# Designing a minibinder against ribosome-binding factor A

A tyrosine sits at the end of a beta strand in ribosome-binding factor A, offering a broad aromatic ring for a binder to lean on. Beyond it, the site runs across neighboring strands to a charged helix and a leucine-rich helix near the C terminus. This target comes from the unclassified Parcubacteria group, and the binder is a helical protein of 83 residues.

Target sequence: MKHRIDKINELIKRELGTIIERDFDFEGAMVTVLDAQTTKDLARATVVIAVYPFRKAEGVLTLLQARGRYLKGMVNKKINIRTFPDLVFKIDRGSANAERIDKLLDETMRPSRPA

Starting binder: MDRFIRELREIGRRRGVDEEIIELVVEYARRLSGLPPSIYERLYKFLAFILLNPEPTREEAEEGLRFMGIYLATQLERERAAQ

Nothing here has been measured in a lab: the structures and all effects on binding are a model's predictions. The starting binder meets the target mainly through helices 3 and 4. Each trial mutates the running best and is compared with it, and mutations carry forward only when the design ranks higher.

## Along the binder's fourth helix

Trial 1 combines L35H, in a loop, with G64I and R78T in helix 4, and it ranks lower than the start. The binder's R78 originally rests against target R14 and forms a salt bridge with target E21, which threonine cannot do. Binder G64 grazes target Y52, so isoleucine may crowd that spot, while L35 has no lasting contact. The model cannot place the mutant reliably, and no single mutation can be blamed.

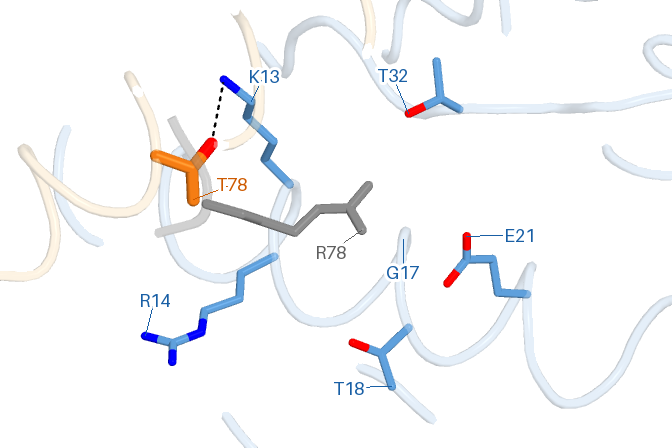
R78T near target K13, R14 and E21, with the old side chain in gray, the new one in orange and target residues in blue. Only one of the repeated predictions is pictured each time, with dashes for its possible hydrogen bonds; a bond that most other predictions lack is treated as absent in the text.

Trial 2 makes G69T, I70K and T74V, all in helix 4, and predicted affinity increases. Where glycine only brushed target I101, T69 lies against target L104, L105 and T108. K70 keeps the contact with target L34, reaches G94 and adds a salt bridge to D92: lysine's oily stem and charged tip suit this mixed surface. V74 trades a hydrogen bond with target T32 for nonpolar contact with L34.

Elsewhere, binder Y28 and R31 meet target L105, and R31 pairs with target D106. The three mutations share the credit and enter the running best.

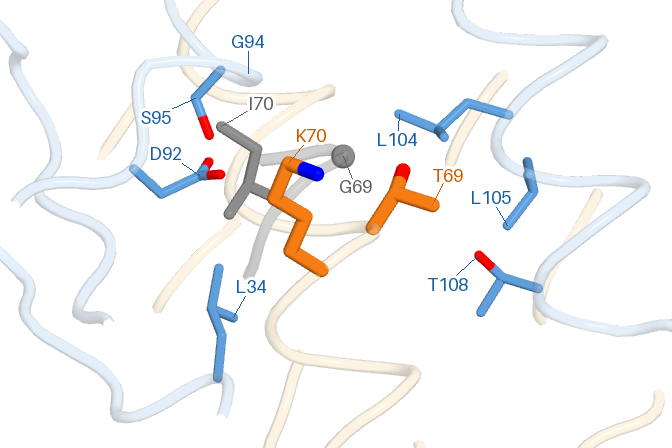
I70K and G69T, with target L34, D92, L104, L105 and T108.

Trial 3, L76Q in helix 4, is predicted to be harmless but brings no gain, so leucine stays. Both side chains only skim target T108, which probably explains why polarity matters little here.

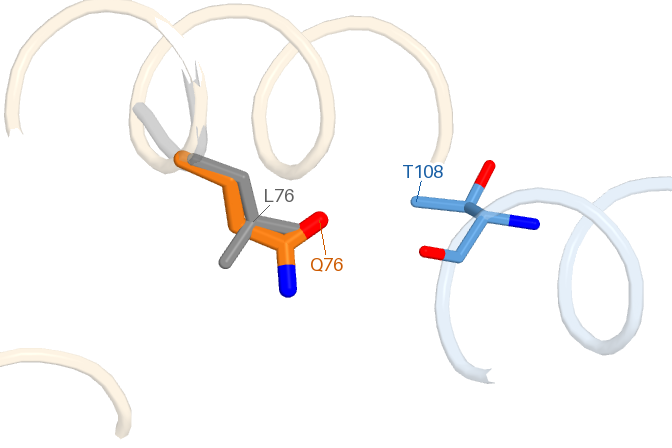
L76Q beside target T108.

Trial 4 tries R66K in the same helix and comes out behind in the prediction. The arginine hydrogen-bonds to the backbone of target S95, N97 and E99 and also lies against A98 and L104. Lysine holds no lasting contact, and binder Y28 and R31 lose their hold on the target. Since the charge is unchanged, the likely difference is arginine's branched tip, which can bridge several backbone oxygens.

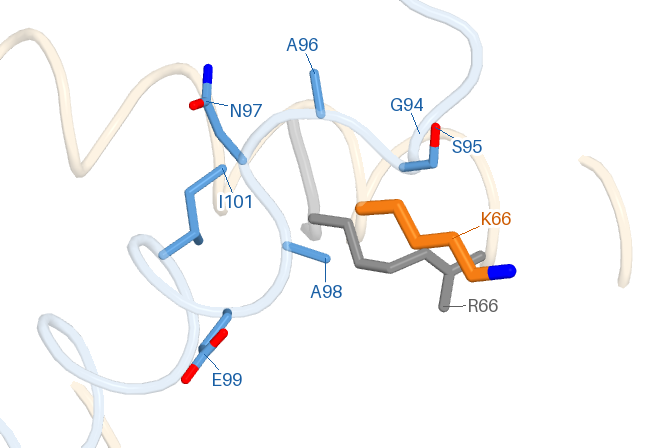
R66K alongside target residues G94 to E99 and I101.

Trial 5 joins F49R in helix 3 with the reversions T69G and K70I, and predicted affinity decreases sharply. No dependable bound structure emerges. The reversions remove the side chains that reach the target's C-terminal helix and D92, while F49R puts a charge where a ring covered target G28, A29, M30 and Y52. That largely nonpolar patch is probably a poor home for arginine, though the three effects cannot be separated.

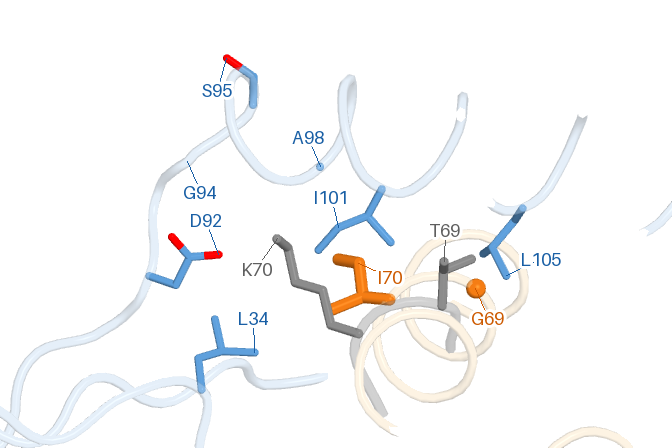
K70I and T69G, with target L34, D92, I101 and L105.

## Facing the target's charged helix

Trial 6 reverses a charge near the end of helix 4 with R78E, which is predicted to destabilize the complex. The salt bridge to target E21 disappears, and the glutamate hardly reaches target K13 and R14. Binder T69 picks up target I101, but binder Y28 and R31 lose their contacts. The target's nearby positive charges apparently offer no substitute for the pairing with E21.

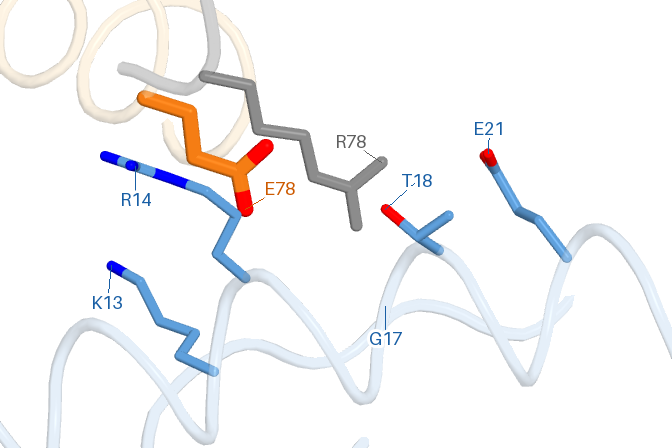
R78E opposite target K13, R14 and E21.

Trial 7 pairs R15E in helix 1 with R78D, and the design ranks lower. Binder position 15 has no persistent target contact in either form. D78 touches target R14 but cannot pair with E21, so the missing salt bridge is again a plausible cause, although R15E could also affect the binder itself.

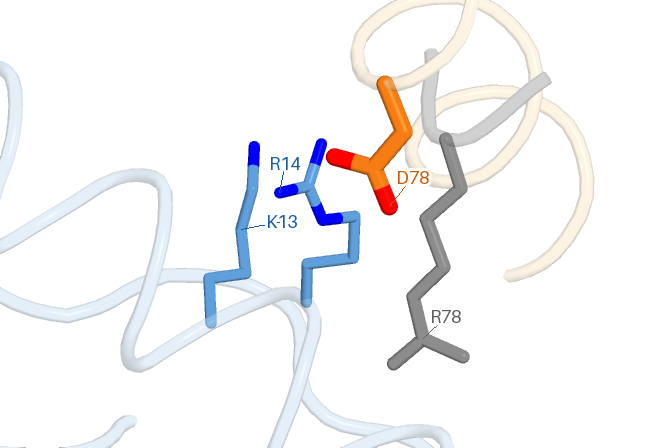
R78D near target K13 and R14, with the old binder laid onto the new pose.

## Around target M30 and Y52

Trial 8 brings together L35V in the loop and F46G in helix 3, and it comes out ahead in the prediction. V35 touches target M109 just as leucine did, while G46 gives up nearly all of the ring's contact with target M30. The binder shifts: its K70 gains target I101, and its Y28 and R31 let go of target L105, with R31 also leaving D106. These contacts do not explain the gain, though removing a bulky ring may let the binder settle differently. Both mutations carry forward.

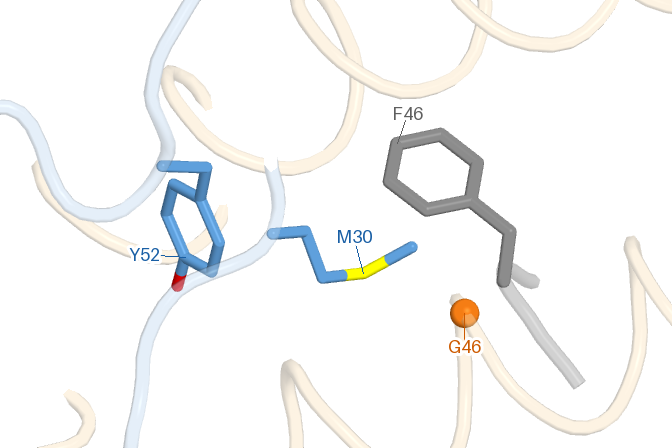
F46G beside target M30 and Y52.

Trial 9, L43M in helix 3, is predicted to stabilize the complex and joins the running best. Neither side chain keeps contact with the target, yet binder M68 now meets target M30, and binder R31 and L72 reach target M109. The effect seems indirect, perhaps because flexible methionine adjusts how the binder's helices fit together.

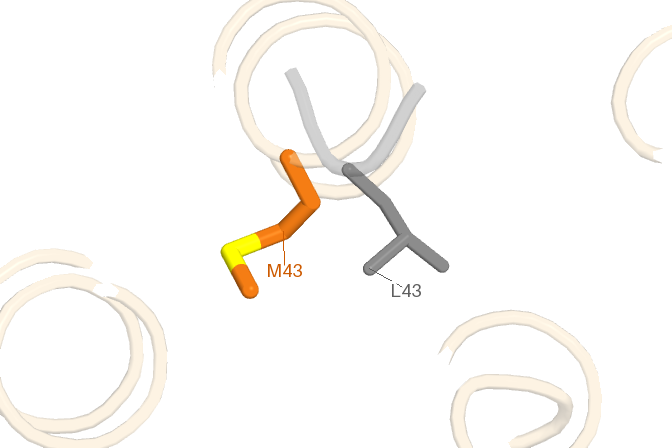
L43M, with no target residue close enough to be drawn.

Trial 10 makes I50L in helix 3 with F67I and T69D in helix 4, and it ranks far lower. In the running best, I50 touches target Y52, T69 touches target L105, and F67 spreads across target M30, V31, T32, A50, V51 and Y52. The mutant's placement is too uncertain to read. Isoleucine probably cannot cover the strands as the ring does, and aspartate would put a charge beside a leucine, but any of the three may contribute.

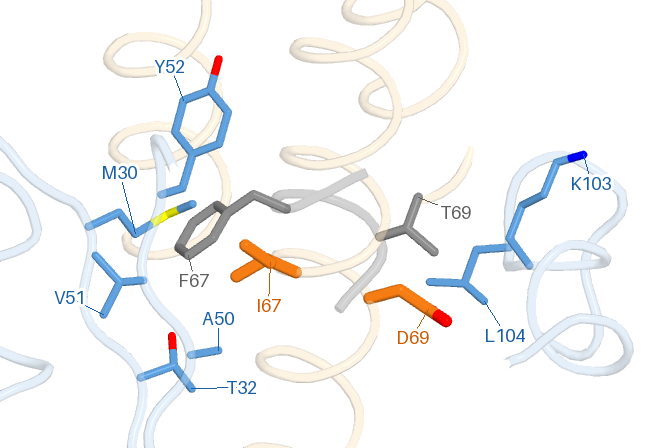
F67I and T69D, with target M30, T32, Y52, K103 and L104.

Trial 11 changes one helix 3 residue, I50Q, and is predicted to be harmful. Glutamine still lies against target Y52, but binder E60 loses its backbone hydrogen bond with that tyrosine. Binder R31 and L72 also leave target M109, while binder Y71 gains target M30. A polar amide appears to be a poorer neighbor for the tyrosine ring than the branched, nonpolar isoleucine.

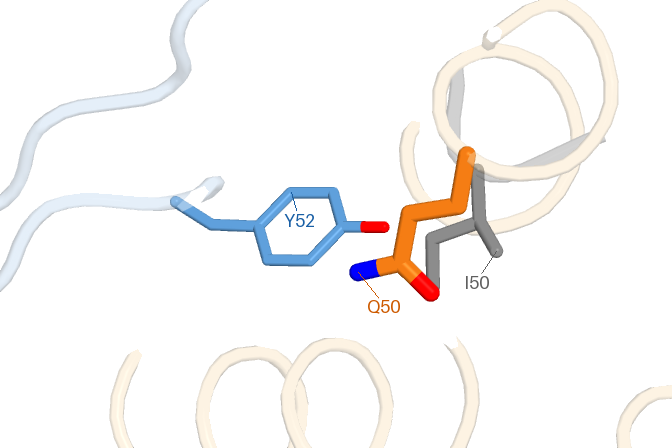
I50Q next to target Y52.

In trial 12, F49G in helix 3 accompanies E63L and Y71L in helix 4, and predicted affinity decreases. Glycine abandons the patch formed by target G28, A29, M30 and Y52. L63 cannot make glutamate's hydrogen bond to the backbone of target F54 and only grazes Y52, while L71 keeps tyrosine's contact with target T32.

The binder moves, bringing its Y28 and R31 onto the target's C-terminal helix but separating its R31 from target M109 and its Q75 from target E21. The losses around target Y52 are a likely cause, though no mutation is isolated.

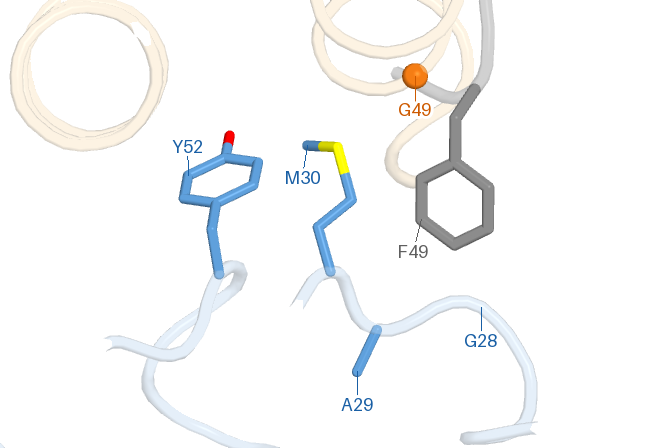
F49G with target G28, A29, M30 and Y52.

Trial 13 puts E63M, F67Y and A81K into helix 4 and comes out behind in the prediction. Y67 retains the ring's contacts and adds hydrogen bonds to target T32 and the V31 backbone. M63 touches target Y52 and A96 but loses the bond to F54, and K81 swaps contact with target R14 for a salt bridge to E10.

As the binder shifts, its R66 gains target S95, but its links to target D92, to M109 through R31 and to E21 through Q75 break. The new polar bonds may not repay the lost ones or the cost of shedding water.

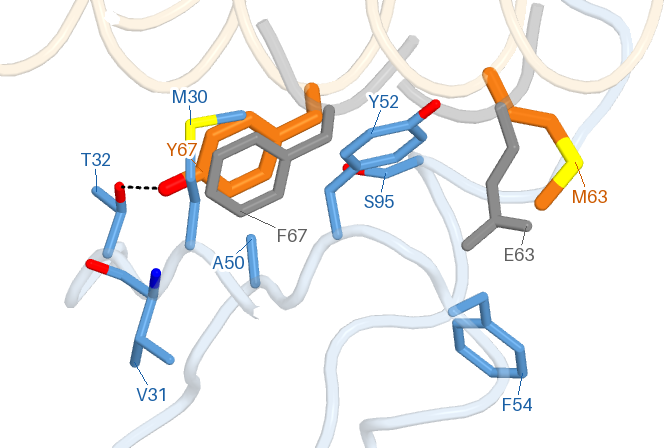
F67Y and E63M among target M30, V31, T32, Y52 and F54.

## The rim of the interface

Trial 14, S33N in the loop after helix 2, leaves predicted affinity about the same and is not kept. Serine only brushes target R110 and asparagine finds no steady partner, so little seems to be at stake.

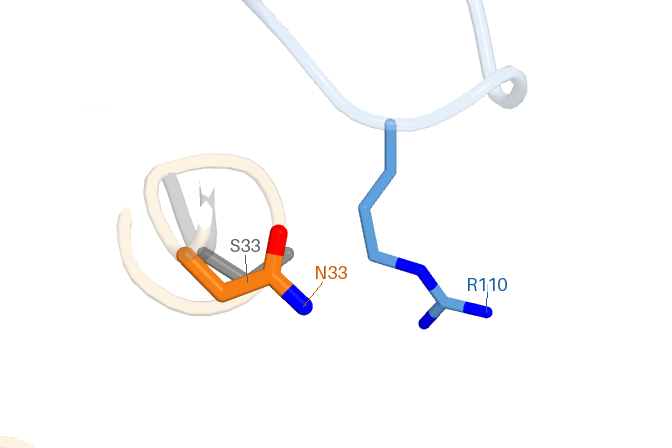
S33N near target R110.

Trial 15 returns to helix 4 with R78N, which is predicted to destabilize the complex. Asparagine keeps the contact with target R14 but loses the salt bridge to E21. Binder R42 and Y71 engage that glutamate instead, and binder V35 meets target M109, while binder R31, M68 and L72 lose contacts. Even a neutral replacement falls behind, which suggests that arginine's reach and positive charge both help.

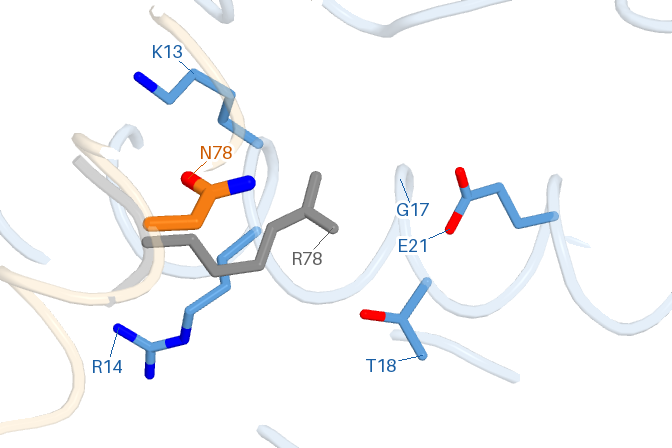
R78N opposite target K13, R14 and E21.

Trial 16 makes R80N near the end of helix 4 and ranks about level with the running best, so arginine stays. A glancing contact with target L104 disappears, and binder N53 gains a hydrogen bond to target R55, with no evident net effect.

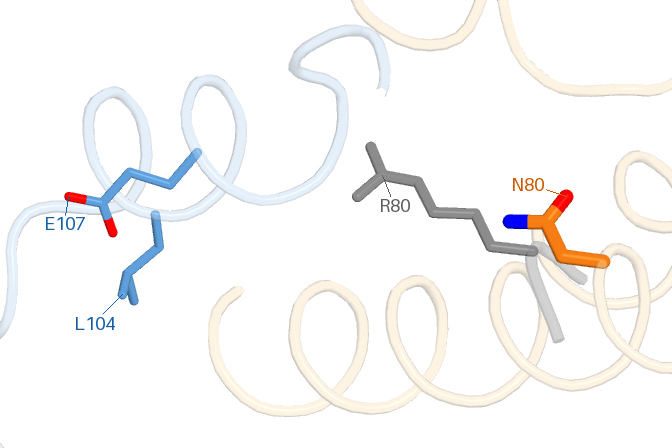
R80N near target L104 and E107.

## The interface as a whole

The overall best is the design from trial 9, carrying L35V, L43M, F46G, G69T, I70K and T74V. It ranks far higher than the start, and its interface is predicted with confidence.

Final binder: MDRFIRELREIGRRRGVDEEIIELVVEYARRLSGVPPSIYERMYKGLAFILLNPEPTREEAEEGLRFMTKYLAVQLERERAAQ

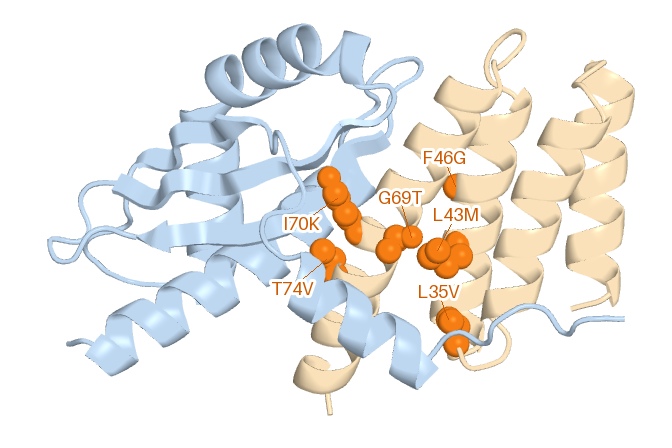
The whole final complex, with the target in pale blue, the binder in pale orange and side chains that differ from the start as orange spheres.

The predictions favor nonpolar cover for target M30 and Y52: phenylalanines at binder positions 49 and 67 and isoleucine at 50, with E63 bonding to the target backbone alongside. Only position 50 is tested alone, so the case for the others rests on contacts and combined mutations. More bulk is not always favored, since the best design has glycine at 46.

Along binder helix 4, they favor threonine at 69 against the target's leucine-rich helix, lysine at 70 spanning target L34 and D92, valine at 74 on target L34, and arginine at 78 facing target E21. Methionine at 43 appears to help from behind the interface. Arginine is preferred to lysine at 66, although its backbone bonds belong to an earlier pose.

The predictions argue against acidic or short polar side chains at binder position 78, glutamine at 50, and combinations that remove the ring at 49 or 67. Binder positions 33, 76 and 80 each tolerate the polar replacement tried, with no predicted gain.